# Fitting a nanobody to a DUF5615 family PIN-like protein

A lone cysteine sat near the end of a helix, surrounded by leucines and acidic side chains. It marked the modelled binding site on the target, a DUF5615 family PIN-like protein from the Terrabacteria group. Every structure and every verdict on binding here came from computation, not from experiment.

Target sequence: MLRLLSDENFNGDIVRGLFLRQPDLDLVRVQDVGLRKVDDQAILDWAANNERILLTHDRATMPDFAYERLARGEQMAGLFVVNDRMPVRQVIDELLLLIDCSEQPEWKGVVLYLPL

Starting nanobody: QVQLVESGGGLVQPGGSLRLSCAASGSLSSYAAYGWYRQAPGKQRELVAHIIGDRITKYADSVKGRFTISRDNAKNTVYLQMNSLKPEDTAVYYCNERRRVTSGGYYELSSLYESWGQGTQVTVSS

A model of the two together, with the target as the first chain:
């Protein structure tokens, strides 16, 4: 089971659909842990300290911040960059595939783009 | 239920190579993971390699750089290329599929399901 964090602008329909399919999913939202309106670097830092893979639609700047952390030798549990134009059902299917068929340590220091 | 049949095992000398095949009874799914596991006598079954969907691969540390997993969707077959074989690679090798199965609508609860082949023996000995 992966440990996930969704950022503030991550599509709520995806999160809702994931929980309908997998009710015991270990996903928290940035807004639910007191990180509303916090900058991207602080979100990455919190995710690393809490060993959570970050889900984001921000392909413009979030990957650069993640790579900068890795270049400094800083930890990252993983980053999944989800194209915001993907059909919601396709995102849910691909995320469930990852949740079911991979282990948390596989994603340390990895930036993964969806669609797969 | 998909049926999986392994082949390609046998006796080989240390340093040799084998290619295992796992033939599926139906089309391979882009929403499944396919893996090779092995079990030596008196040991627990362990992951050797898996491919998640079409392109995400993972290998056990003991086989990295020596083994390669691949899939051929046109032939409904998953392969394990094993190079530089060692006596420690001696085991029964099993093919596995993991996928979600639902009996209802899309947004209903679904469960992970596993299918296993019968296994093929690999023996590395002089």
């Amino acid at each position: 089971m992966l440990r996930l964090l969704s950022d503030e602008n991550f599509n709520g329909d995806i999160v809702r659909g994931l929980f309908l399919r997998q009710p015991d999913l270990d996903l928290v939202r940035v807004q639910d842990v007191g990180l509303r309106k916090v900058d991207d670097q602080a979100i990455l830092d919190w995710a690393a300290n809490n060993e959570r893979i970050l889900l984001t639609h921000d392909r413009a700047t979030m990957p650069d911040f993640a790579y900068e952390r890795l270049a400094r030798g800083e930890q990252m549990a993983g980053l999944f960059v989800v194209n915001d134009r993907m059909p919601v059902r396709q995102v849910i299917d691909e995320l469930l595939l990852l949740i079911d068929c991979s282990e948390q340590p596989e994603w340390k220091g990895v930036v993964l783009y969806l669609p797969l | 239920q998909v049926q999986l049949v392994e082949s390609g095992g046998g006796l080989v000398q240390p340093g040799g190579s084998l290619r295992l095949s796992c033939a599926a009874s139906g089309s391979l799914s882009s929403y499944a993971a396919y893996g090779w596991y092995r079990q030596a006598p008196g040991k627990q079954r362990e992951l050797v390699a898996h491919i998640i969907g079409d392109r995400i691969t993972k290998y056990a540390d003991s086989v990295k750089g020596r083994f390669t997993i691949s899939r051929d969707n046109a032939k409904n077959t998953v392969y394990l290329q094993m190079n530089s074989l060692k006596p420690e690679d001696t085991a029964v090798y099993y093919c596995n599929e993991r996928r979600r199965v639902t009996s209802g609508g899309y947004y209903e609860l679904s469960s992970l399901y596993e299918s296993w082949g019968q296994g093929t023996q690999v023996t590395v000995s002089s």

Residues were numbered sequentially along each chain, without an antibody scheme. Each swap was made on the current lead, the best design up to that point, and judged against it.

## Trial 1: S110A

The first swap, S110A in CDR3, left predicted binding unchanged. Binder Ser110 had hydrogen-bonded to target Arg21, partly backbone to backbone, whereas alanine made no lasting contact. Binder Tyr107 moved off target Gly17 and onto Arg21, perhaps compensating. The serine stayed.

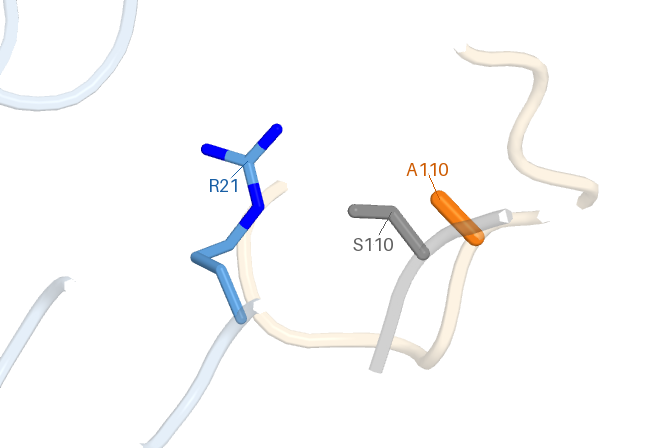
S110A beside target Arg21, with the old side chain gray, the new one orange and the target blue. Throughout, dashed lines are the polar contacts of just the one model drawn; the text follows the consensus of the predictions, so the two can differ.

## Trial 2: Y107L

Y107L in CDR3 was predicted to diminish binding. Tyrosine had rested against target Gly17 and Leu20, but leucine only grazed Leu20. Next door, binder Tyr106 lost its hold on target Arg21, suggesting that the larger ring had helped position the loop. The swap was dropped.

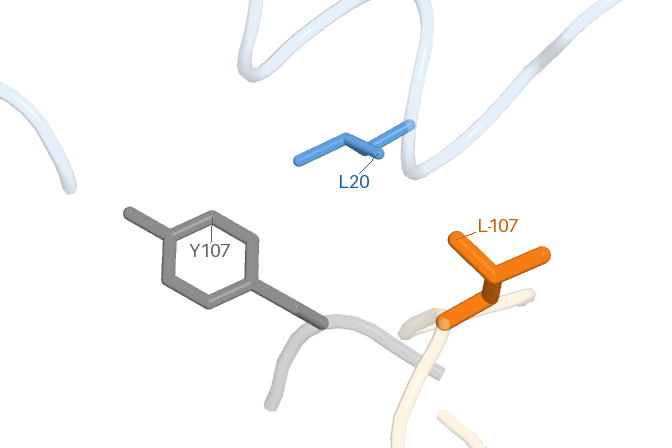
Y107L near target Leu20, with the old binder overlaid on the new pose.

## Trial 3: L109W

The predicted effect of L109W, also in CDR3, was neutral. Both side chains lay against target Pro23, and the much larger indole found no additional partner. The current lead kept its leucine.

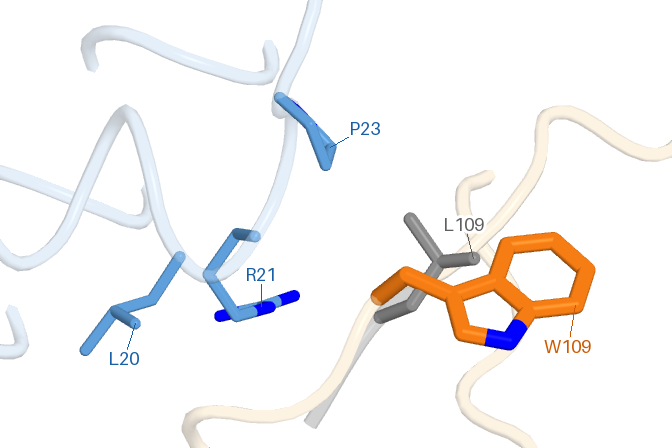
L109W with target Leu20, Arg21 and Pro23.

## Trial 4: Y31D

In CDR1, Y31D was predicted to destabilize the complex. The tyrosine had leaned on target Asp93, and aspartate put a second negative charge beside it. Repulsion and lost packing probably both contributed, and tyrosine remained.

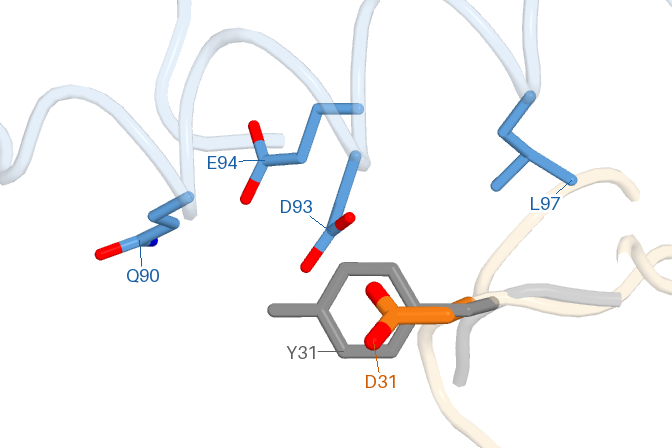
Y31D facing target Gln90, Asp93, Glu94 and Leu97.

## Trial 5: I56W

With I56W in CDR2, the nanobody was predicted to bind about as well as before. Isoleucine had touched target Trp107, Leu112 and Leu116. Tryptophan kept the first two and traded Leu116 for Val110, apparently an even exchange of hydrophobic contacts. It was not adopted.

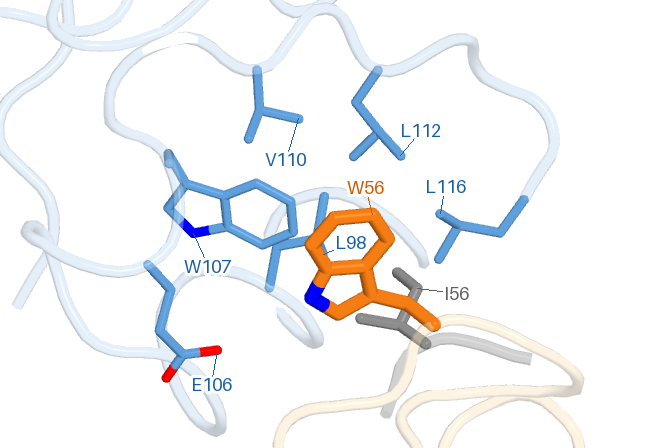
I56W among target Trp107, Val110, Leu112 and Leu116.

## Trial 6: R98Y

R98Y, near the start of CDR3, sharply reduced predicted binding and was discarded. Arginine had lain against target Cys101, but the variant could not be placed reliably on the target. A rigid ring may have fitted poorly where a flexible chain had been, though there were no dependable new contacts to show it.

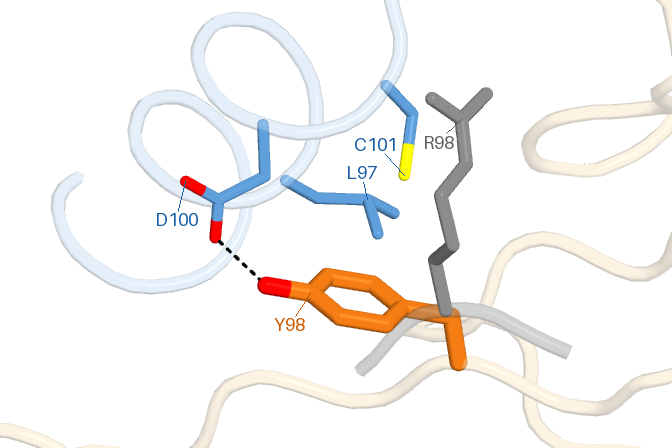
R98Y near target Leu97, Asp100 and Cys101.

## Trial 7: I52Y

The predicted effect of I52Y in CDR2 was negative. Isoleucine had covered target Leu97, Cys101 and Ser102. Tyrosine kept Ser102, reached Leu98 and Trp107, and hydrogen-bonded to Glu106, but left Leu97 and Cys101.

Binder Ala33 also lost target Cys101, and binder Arg100 lost its hydrogen bond to target Gln22. The new contacts seemingly could not repay a poorer fit around the cysteine, so isoleucine stayed.

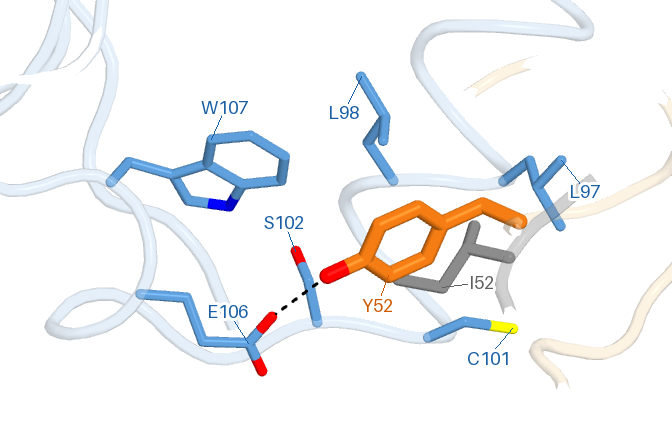
I52Y with target Leu97, Leu98, Cys101, Ser102, Glu106 and Trp107.

## Trial 8: R98F

R98F was predicted to destabilize the complex severely and was rejected. Where arginine had met target Cys101, phenylalanine gave no trustworthy arrangement of the two proteins. Since both aromatics fared alike, the likely cause was the ring or the loss of arginine's charge and flexibility, rather than tyrosine's hydroxyl.

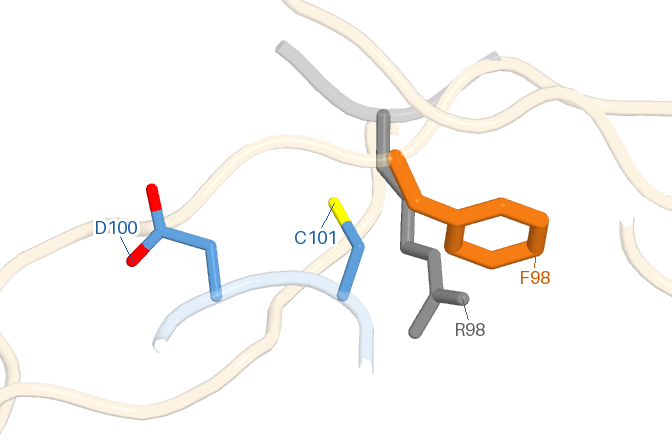
R98F near target Asp100 and Cys101, with the variant overlaid on the earlier design's pose.

## Trial 9: T102S

T102S in CDR3 was predicted to boost binding. Threonine had made no consistent contact, while serine hydrogen-bonded to target Arg21. Removing the methyl group may have freed the hydroxyl to turn toward it. Elsewhere, binder Ser110 gave up a hydrogen bond to Arg21, and binder Tyr31 reached target Glu94. This variant became the current lead.

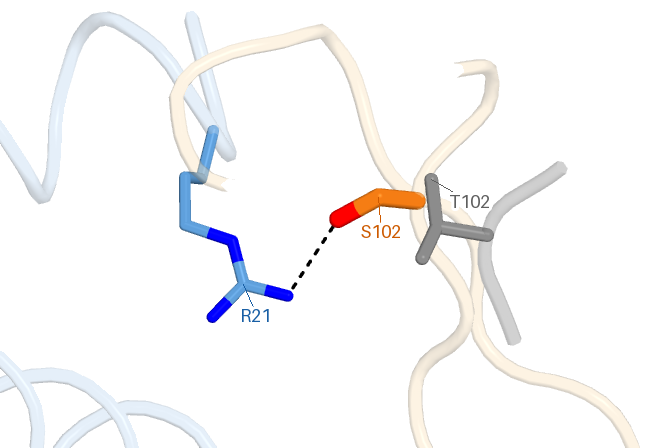
T102S beside target Arg21.

## Trial 10: Y106A

Carrying Y106A in CDR3, the nanobody was predicted to bind worse. Tyrosine had spanned target Arg21, Arg89, Ile92 and Asp93, with hydrogen bonds to Arg21, Asp93 and the Arg89 backbone. Alanine retained only its backbone bond to Arg21 and some packing against Arg89.

Binder Ser102 and Ser110 each lost a bond to Arg21 too. The tyrosine therefore appeared to bridge two target helices and steady its own loop, and it was retained.

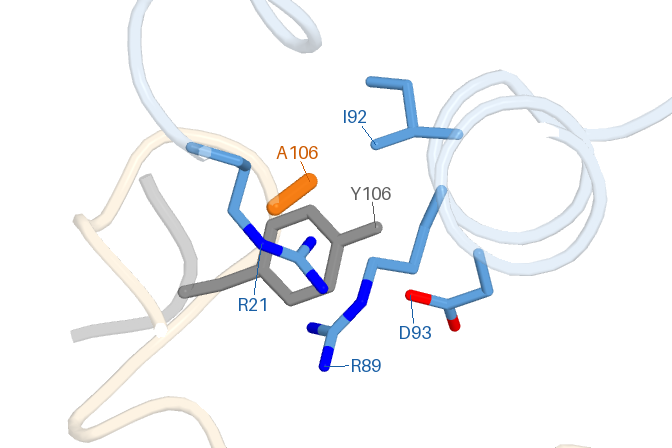
Y106A with target Arg21, Arg89, Ile92 and Asp93.

## Trial 11: K58F

K58F in CDR2 was predicted to stabilize the complex. Lysine had touched target Glu106 without forming a salt bridge, and phenylalanine contacted both Glu106 and Trp107. Binder His50 gained hydrogen bonds to target Glu106 and the Cys101 backbone, as did binder Arg100 to the target's Arg21 backbone.

A few packing contacts disappeared elsewhere, but the aromatic contact and new bonds plausibly outweighed them. K58F joined T102S in the current lead.

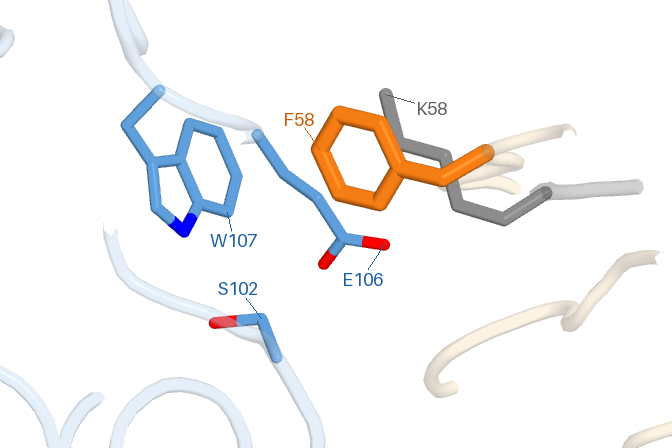
K58F beside target Ser102, Glu106 and Trp107.

## Trial 12: F58W

At the same position, F58W reduced predicted binding. Tryptophan still met target Glu106 but missed Trp107, and binder Arg100 lost its bond to the target's Arg21 backbone. Of the three residues tried here, only phenylalanine reached Trp107, suggesting that fit mattered more than size. It kept its place.

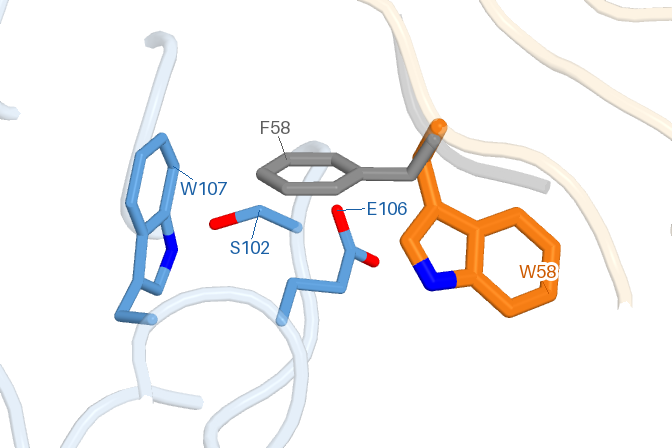
F58W beside target Ser102, Glu106 and Trp107.

## Trial 13: I56Y

I56Y was predicted to diminish binding. In the current lead, isoleucine touched target Trp107 and Leu116, whereas tyrosine touched only Trp107. Despite two new hydrogen bonds elsewhere, binder Phe58 lost target Trp107, and binder Arg100 and Tyr106 each lost a bond to target Arg21.

Tryptophan had been tolerated in the starting design, so bulk alone was an unlikely explanation. Tyrosine's polar tip, or crowding with Phe58, may have been responsible. The swap was set aside.

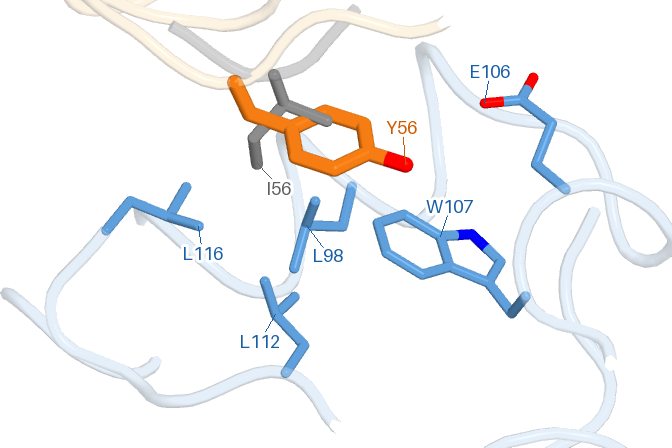
I56Y among target Glu106, Trp107, Leu112 and Leu116.

## Trial 14: S110A

S110A, now alongside T102S and K58F, improved predicted binding and entered the current lead. Serine's hydrogen bonds to target Arg21 vanished, alanine found no regular partner, and binder Tyr107 slipped off target Gly17. These losses did not explain the gain. The same swap had been neutral in the first trial, so its effect apparently depended on the surrounding sequence.

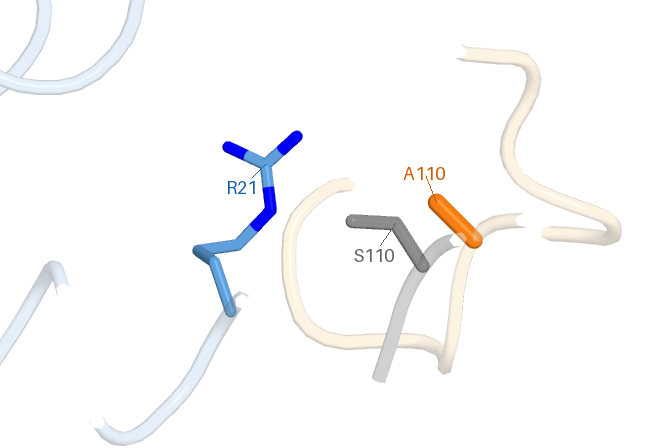
S110A next to target Arg21.

## Trial 15: A33V

The predicted effect of A33V in CDR1 was strongly negative. Alanine had sat against target Cys101, and valine added Leu97. However, binder Ile52 shifted from target Cys101 and Ser102 toward Leu98, and binder Arg100 lost its bond to the target's Arg21 backbone. Two extra methyl groups probably overfilled a tight space, and alanine stayed.

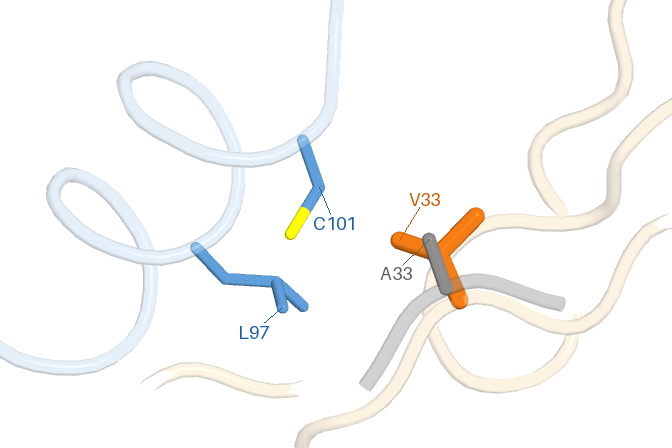
A33V against target Leu97 and Cys101.

## The overall best design

The best design carried K58F, T102S and S110A. It was predicted to bind far better than the starting nanobody, and its interface was modelled with confidence.

Final sequence: QVQLVESGGGLVQPGGSLRLSCAASGSLSSYAAYGWYRQAPGKQRELVAHIIGDRITFYADSVKGRFTISRDNAKNTVYLQMNSLKPEDTAVYYCNERRRVSSGGYYELASLYESWGQGTQVTVSS

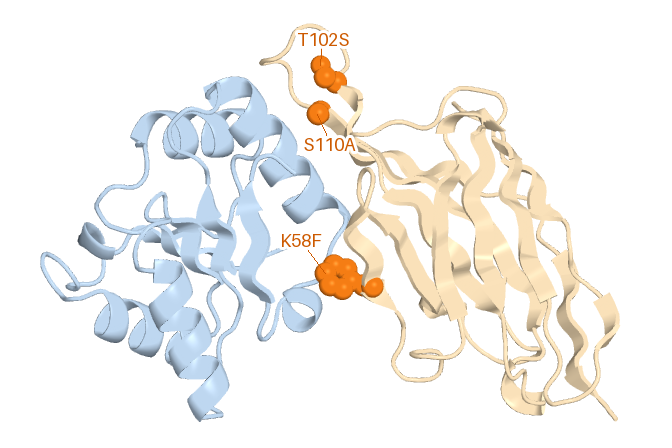
The whole final complex, with the target pale blue, the binder pale orange and the side chains from K58F, T102S and S110A as orange spheres.

## What this target wanted from a binder

Around target Cys101, the predictions favored a close fit from the binder's small Ala33, aliphatic Ile52 and flexible Arg98. Beside target Glu106 and Trp107, they favored phenylalanine at binder position 58, with Ile56 supplying hydrophobic packing and His50 hydrogen bonds.

Across the site, binder Tyr106 linked target Arg21, Arg89 and Asp93, while binder Arg100, never swapped, formed a salt bridge with target Asp100. Serine at binder position 102 and, in the later background, alanine at 110 were preferred, although neither held a steady contact in the final model.

The predictions disfavored negative charge at binder position 31, loss of the rings at 106 and 107, tyrosine at 52 or 56, and tryptophan at 58. The heaviest penalties came right beside the cysteine, from valine at 33 or an aromatic ring at 98.